The surface covered by this nanobody combined two kinds of structure: a face built from helices, where hydrophobic side chains lay among polar and charged ones, and a greasy loop at the end of the chain. Both belonged to the bacteriocin immunity protein of Pediococcus argentinicus.

Target sequence: MTKRAAALLKKMDNVLENEDIRDNERQILEASKKELVKSGNDLREAAQLESILRPYALKQSLSKPMGLFYNDLGSQYGNRRGTFIFPMF

Starting nanobody: QVQLQESGGGLVQPGGSLRLSCAASGSISSINSMGWYRQAPGKQREQVATIFNNNLKIYADSVKGRFTISRDNAKNTVYLQMNSLKPEDTAVYYCNAGTLRGRDDAEDSWGQGTQVTVSS

Computed backbone of the complex, before any changes:
Amino acid sequence: MTKRAAALLKKMDNVLENEDIRDNERQILEASKKELVKSGNDLREAAQLESILRPYALKQSLSKPMGLFYNDLGSQYGNRRGTFIFPMF
Amino acid sequence: QVQLQESGGGLVQPGGSLRLSCAASGSISSINSMGWYRQAPGKQREQVATIFNNNLKIYADSVKGRFTISRDNAKNTVYLQMNSLKPEDTAVYYCNAGTLRGRDDAEDSWGQGTQVTVSS
């Protein structure tokens, strides 16, 4: 696991310790964490997580800790995520 | 635009089961999640179960272990299997599809709603 991937994992762990995040946010973040640990591919997992969280952010429905995390995710990975496409069907 | 067609609601006794279906049509390539919300009289609409494009599934605490969301990509359809139903599950259940168009355009599409009534 790269230093960048380990830093993302630590940020995820810090957010998961916050009691103010919503249950759906916890489930999303725990799943992203599992995939990051499994693959070590922080570019793909950050892009996937951003795509899942963006609708919530646009509707202003993220908790404060998740909103801060989402903004930081965009700052750290924003220039790298344009190559991933995640259609459901 | 995405159109959603729900089916499978009804009246059932406590402890019974129902399976809801939601078929998506139209601009389905923009869908990144589908799921179910419910609204009981006098309450706000609440998230019940959502399945994301990476097959991640999330559930409301009140339904974990009893409800299962799944999908059939060949039919562009998601299902909600509802087991061990309780009177407090009584609500109108709405299918939802979350879409992303580019970076700044996120939109929800909603089904018409299907009534689920759990009563003796």

Every structure and binding outcome here was computed, not measured. Residues are numbered sequentially along each chain, not by an antibody scheme.

At the start, the binder's first binding loop, CDR1, lay against the target's Met88 and Phe89. CDR2 reached across the helices near the target's Ile28 and Ile52, and CDR3 sat by its Pro55. Each variant was made from the current lead, initially the starting nanobody, and compared with it.

The first variant changed isoleucine 31 to methionine in CDR1 and leucine 56 to tyrosine in CDR2. Ile31 had rested on the target's Met88 and Phe89, with a backbone hydrogen bond to Met88, while Leu56 touched the target's Ile28 and Ala31. In predicted binding, the pair fell far short of the lead. No reliable pose emerged. Tyrosine may have been too bulky against the helix, but neither substitution was tested alone.

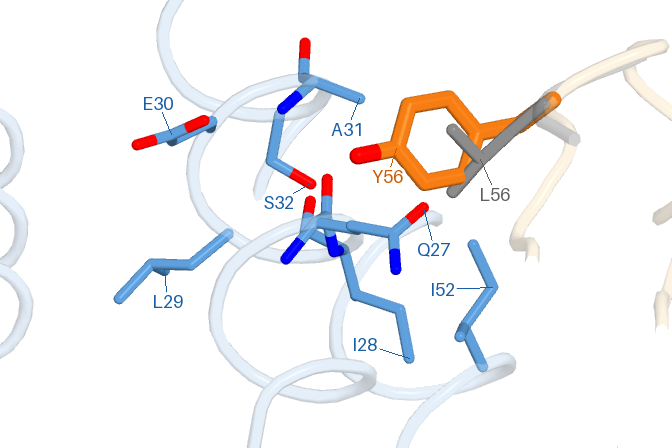
Leucine 56 (gray) to tyrosine (orange), overlaid on the earlier pose, with target residues including Ile28, Ala31 and Ser32 in blue. Only one of the repeated predictions is pictured each time, with dashes for its possible hydrogen bonds; the discussion ignores those that don't recur across predictions.

Changing isoleucine 58 to arginine replaced a CDR2 side chain that lay against the target's Asn24 and Gln27. Predicted binding went down sharply, and the binder could not be placed with confidence. Although those neighbors are polar, a long, charged side chain apparently suited the spot poorly.

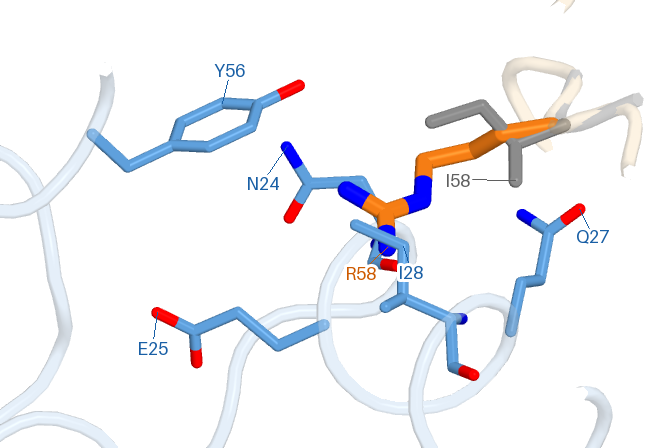
Isoleucine 58 to arginine, overlaid on the earlier pose beside the target's Asn24, Gln27 and Ile28.

With isoleucine 58 to glutamine, at the same contact, modelled binding deteriorated. Glutamine touched the target's Asn24 and hydrogen-bonded to its backbone, but no longer met Gln27, and the binder's Tyr59 lost its backbone bond to that residue. The new polar contact probably did not make up for isoleucine's fit.

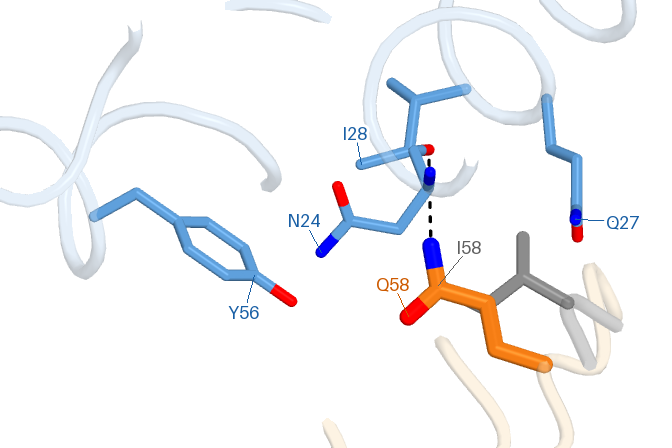
Isoleucine 58 to glutamine, with the target's Asn24, Gln27, Ile28 and Tyr56.

In CDR3, arginine 103 to alanine removed a positive charge close to the target's Arg81. The variant matched the lead in predicted binding and was not kept. Ala103 made a backbone hydrogen bond to the target's Arg54, and any repulsion between the like charges had probably been minor.

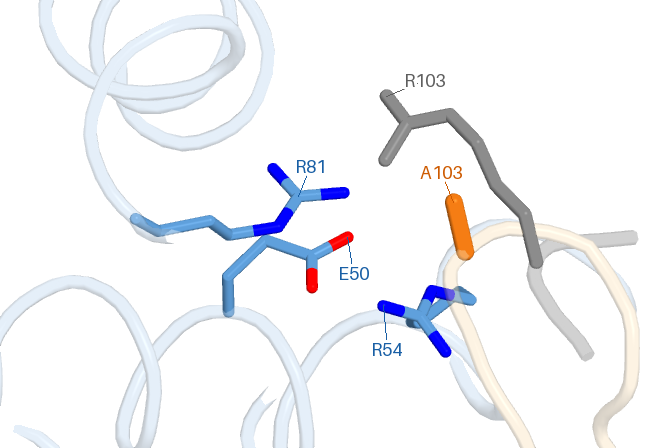
Arginine 103 to alanine, near the target's Glu50, Arg54 and Arg81.

Next door, glycine 102 to threonine altered a residue whose backbone bonded to the target's Arg54. Computed binding stayed put. Threonine only grazed Arg54, suggesting that the hydrogen bond was dispensable.

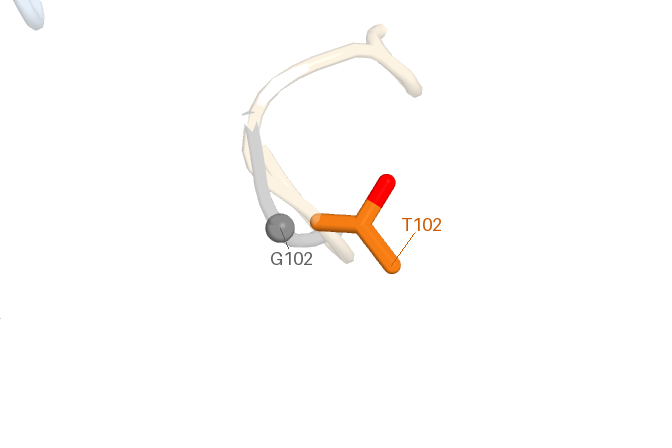
Glycine 102 to threonine, with no target residue near enough to draw.

Another variant paired isoleucine 31 to leucine with phenylalanine 52 to threonine. Ile31 sat on the target's terminal loop, and Phe52, in CDR2, lay against the target's Ile28 and Ile52. Binding was predicted to deteriorate greatly, with no dependable pose. Removing a large ring from a hydrophobic patch is a plausible cause, though it was not tested separately.

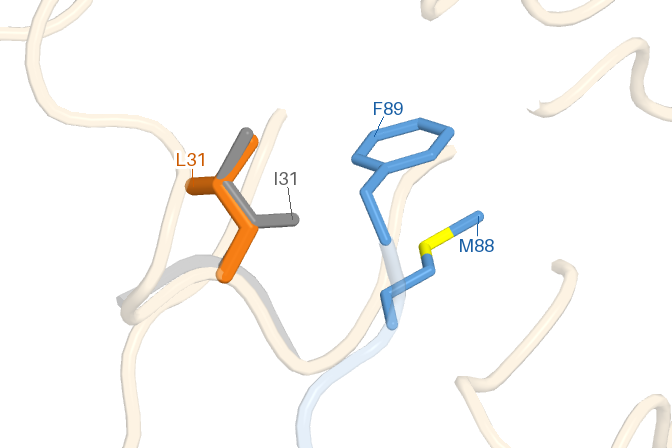
Isoleucine 31 to leucine, overlaid on the earlier pose by the target's Met88 and Phe89.

Serine 29 to glutamate changed a CDR1 residue that just brushed the target's Pro87. Predicted binding was level with the lead. Glutamate found no lasting partner, as might be expected at the rim of an interface.

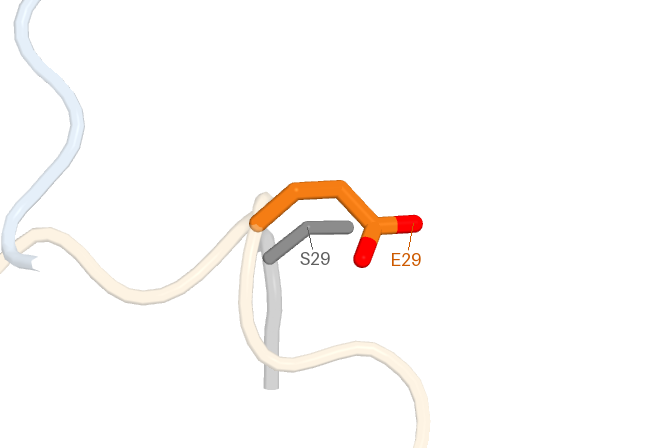
Serine 29 to glutamate, with no target residue within drawing range.

Serine 33 to tyrosine came together with isoleucine 58 to serine. Ser33, in CDR1, had scarcely reached the target's Met88, while Ile58 met its Asn24 and Gln27. Modelled binding dropped steeply, leaving no trustworthy pose. That fitted the earlier sensitivity of position 58, although crowding by the new tyrosine could also have contributed.

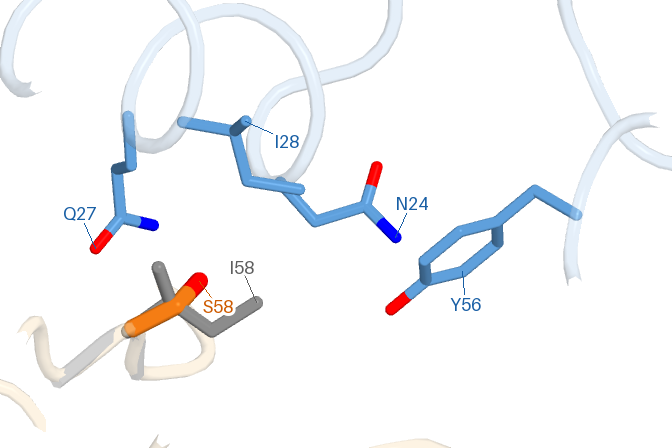
Isoleucine 58 to serine, overlaid on the earlier pose near the target's Asn24, Gln27 and Ile28.

Aspartate 108 to glycine removed the CDR3 side chain that formed a salt bridge with the target's Lys59. Predicted binding weakened. Glycine made no steady contact, and the binder's Asn32, Phe52 and Ala106 lost contacts with the target's Ser51, Ile28 and Pro55, respectively. The charge pair may therefore have helped seat the wider interface.

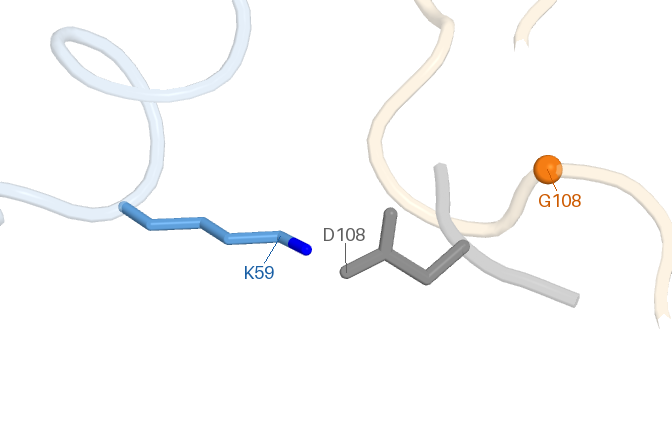
Aspartate 108 to glycine, beside the target's Lys59.

The next variant combined isoleucine 31 to leucine, on the target's Met88 and Phe89, with leucine 56 to isoleucine, on its Ile28 and Ala31. It far outperformed the starting design in predicted binding and became the current lead. Leu31 kept both neighbors without the backbone hydrogen bond, and Ile56 now lay on the target's Ala31 and Ser32. Leucine and isoleucine differ only in where they branch, so the gain probably came from shape, though neither substitution could be credited alone.

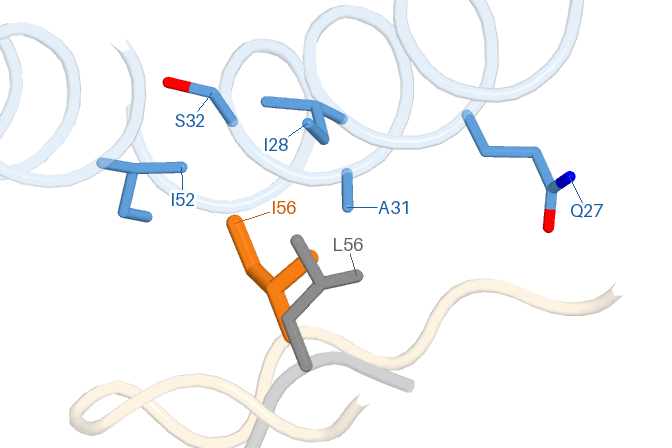
Leucine 56 to isoleucine, among target residues including Ile28, Ala31 and Ser32.

From this lead, isoleucine 56 to leucine was paired with leucine 100 to lysine. Ile56 had touched the target's Ala31 and Ser32, and Leu100, in CDR3, its Ser51 and Arg54. Computed binding went down a long way. The pose shifted, with Leu56 back on the target's Ile28 and Lys100 hardly reaching Arg54. The binder's Leu31 and Met34 came off the target's Met88, and Phe52 came off its Ile28. The reversal, the new charge or both could have been responsible.

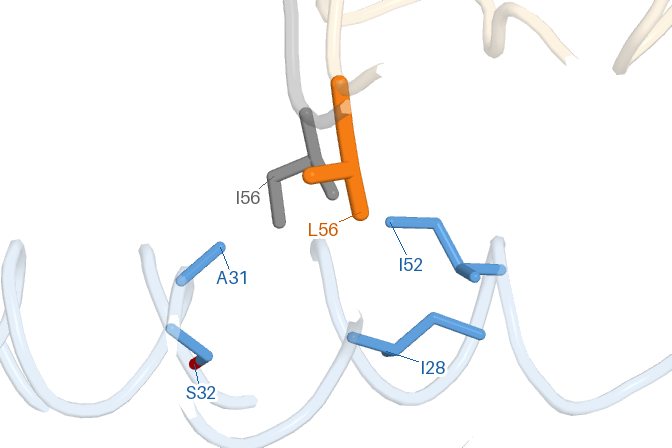
Isoleucine 56 to leucine, with the target's Ile28, Ala31, Ser32 and Ile52.

Aspartate 108 to isoleucine revisited the salt bridge with the target's Lys59. Expected binding deteriorated severely, and no convincing pose was found. Like glycine, isoleucine cannot pair with lysine's charge, and its hydrophobic bulk may have added a further penalty.

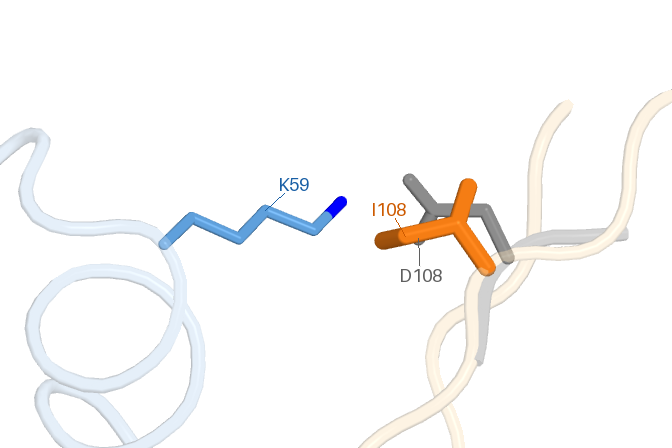
Aspartate 108 to isoleucine, with the target's Lys59.

Alanine 106 to valine enlarged a CDR3 residue resting on the target's Pro55. This variant beat the lead in predicted binding and replaced it. Valine kept Pro55 and reached the target's Leu58, which the binder's Asp104 also now touched. The added hydrophobic contact seemingly outweighed two losses: the binder's Arg71 no longer bonded to the target's Met88 backbone, and the binder's Asn76 left Phe89.

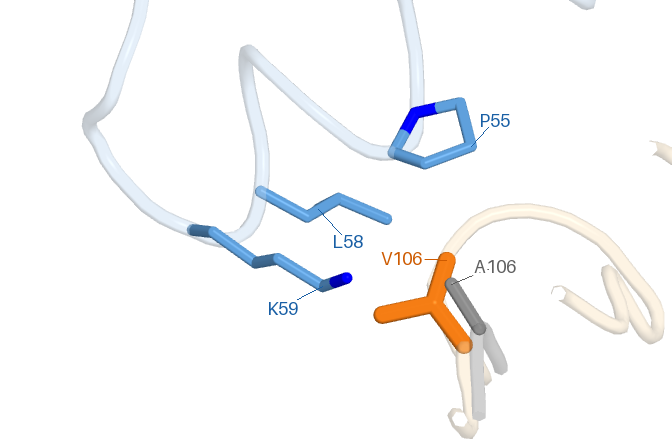
Alanine 106 to valine, by the target's Pro55, Leu58 and Lys59.

In CDR2, asparagine 53 to phenylalanine replaced a polar side chain then lying against the target's Pro87 and Met88. Predicted binding went up, making this the current lead. The ring touched Gln48, Ser51 and Ile52 on the target's helix and Phe86, Pro87 and Phe89 in its loop. The binder's Ile51 also reached Phe89, while Ile56 left the target's Ser32. A large aromatic group probably suited the mostly hydrophobic space between helix and loop.

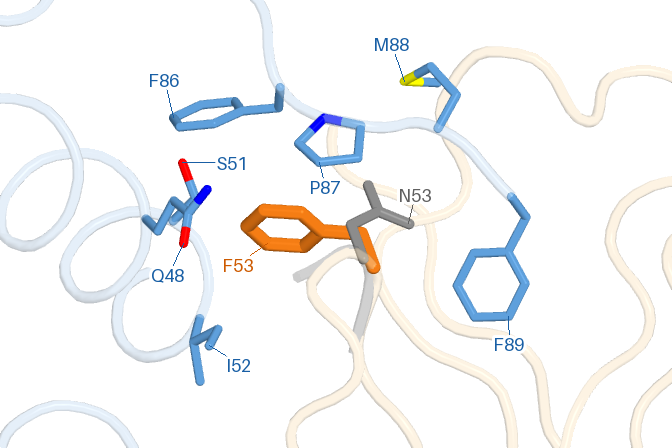
Asparagine 53 to phenylalanine, among target residues including Gln48, Ile52, Phe86 and Phe89.

Aspartate 104 to glutamate lengthened a CDR3 side chain in faint contact with the target's Leu58. Modelled binding was essentially unchanged. Glutamate also only skimmed Leu58, which offers an acid no charged partner.

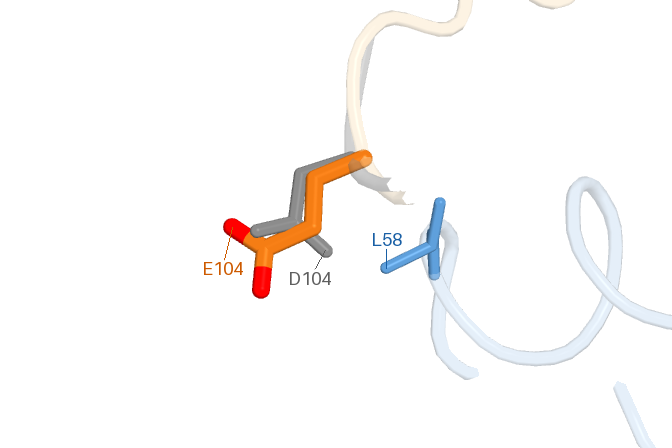
Aspartate 104 to glutamate, near the target's Leu58.

Tyrosine 59 to asparagine altered a CDR2 residue that hydrogen-bonded through its backbone to the target's Gln27. The variant tied with the lead in predicted binding. The bond survived, presumably because it did not depend on the ring.

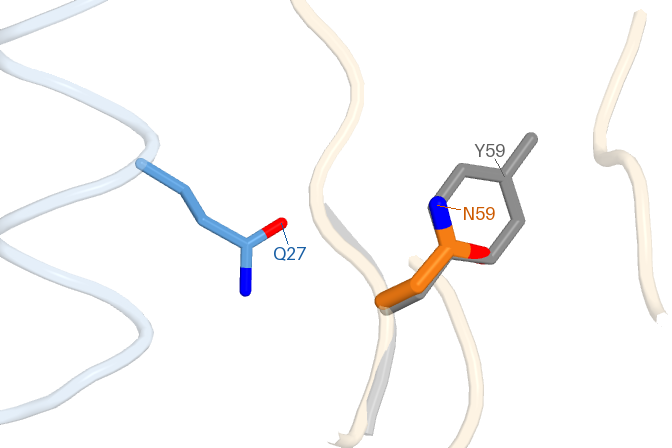
Tyrosine 59 to asparagine, beside the target's Gln27.

Tyrosine 59 to threonine was then combined with aspartate 108 to glutamate, changing the partners of the target's Gln27 and Lys59. Computed binding held steady, so the lead stood. Both the backbone bond and the salt bridge remained, and the binder's Ile58 regained the target's Asn24. Set beside glycine and isoleucine, glutamate suggested that charge mattered more than exact length at position 108.

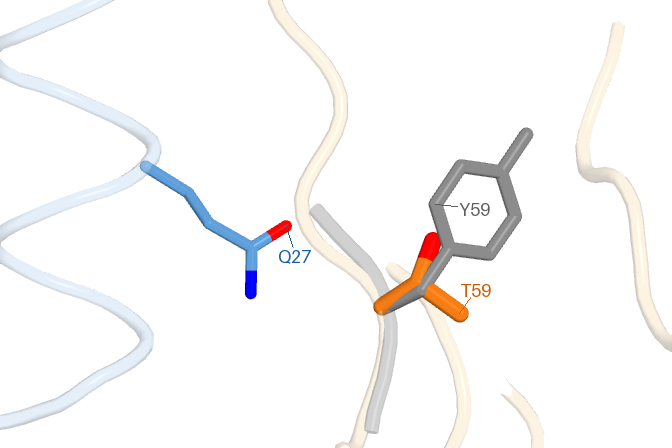
Tyrosine 59 to threonine, beside the target's Gln27.

Arginine 103 to tyrosine replaced a residue that by now lightly touched the target's Arg54 and Leu58. Binding was predicted to remain about the same. Tyrosine lay against Arg54 and bonded to it through the backbone, but as with alanine, the extra contact appeared to add little.

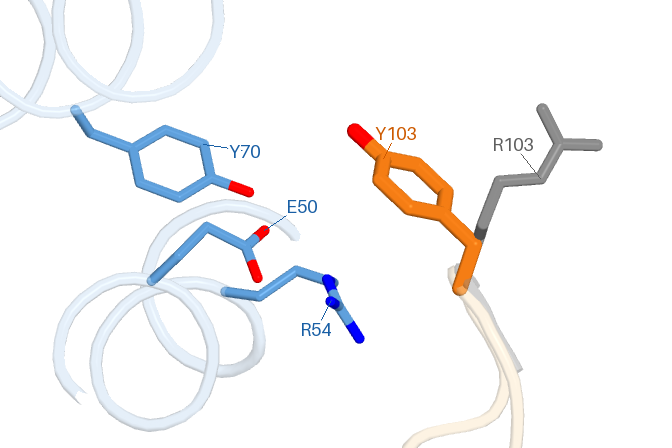
Arginine 103 to tyrosine, with the target's Glu50, Arg54 and Tyr70.

Leucine 31 to valine was paired with phenylalanine 52 to tyrosine. Leu31 had touched the target's Phe89, and Phe52 the target's Ile28, Ile52 and Tyr56. The variant matched the lead in predicted binding and was not carried forward. Valine still met Phe89, while the new tyrosine kept both isoleucines and hydrogen-bonded to Tyr56. The binder's Ile58 gained the target's Asn24, but Asn32 lost its bond to the target's Ser51, and the binder's Ile51 and Phe53 left Phe89. These gains and losses may have cancelled.

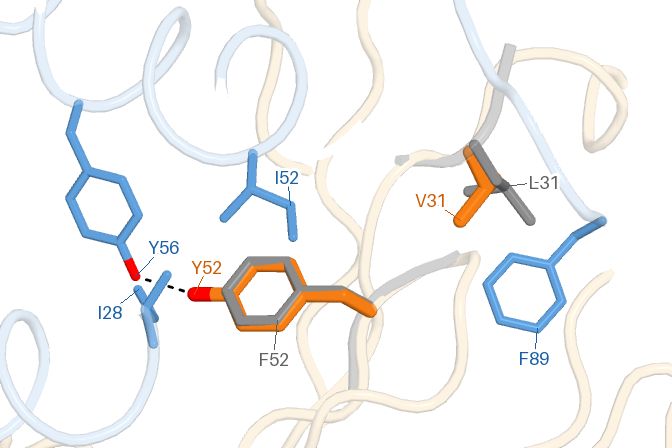
Phenylalanine 52 to tyrosine and leucine 31 to valine, with the target's Ile28, Ile52, Tyr56 and Phe89.

The best design thus carried isoleucine 31 to leucine, asparagine 53 to phenylalanine, leucine 56 to isoleucine and alanine 106 to valine. It was predicted to bind far better than the start, with a confidently modelled interface.

Final sequence: QVQLQESGGGLVQPGGSLRLSCAASGSISSLNSMGWYRQAPGKQREQVATIFFNNIKIYADSVKGRFTISRDNAKNTVYLQMNSLKPEDTAVYYCNAGTLRGRDDVEDSWGQGTQVTVSS

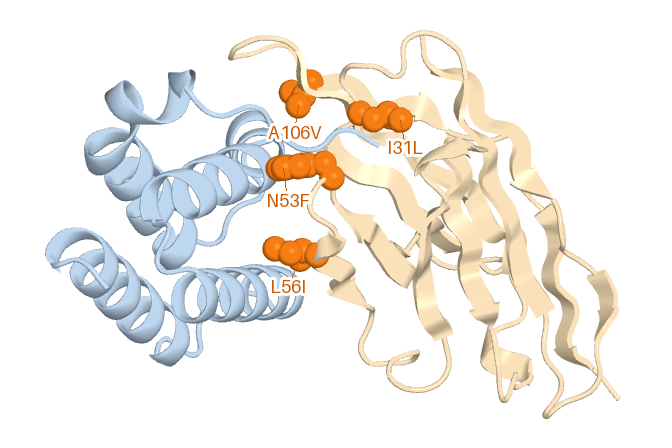
The whole final complex, with the target pale blue, the binder pale orange and side chains that differ from the start as orange spheres.

The predictions favored a binder with well-shaped hydrophobic side chains across this surface. That meant an aromatic ring at position 52 against the target's Ile28 and Ile52, phenylalanine at 53 between helix and loop, and valine at 106 over the target's Pro55 and Leu58. Leucine at 31, on the target's Phe89, and isoleucine at 56, on its Ala31, were favored as a pair. Isoleucine was the best residue tried at 58, and position 108 called for an acid facing the target's Lys59. Binder positions 29, 59 and 102 to 104 tolerated the substitutions tried without benefit. The predictions argued against polar or charged residues at 58 and against losing the charge at 108. Less certainly, since they appeared only alongside other substitutions, they also discouraged methionine at 31, tyrosine at 33 or 56, threonine at 52 and lysine at 100.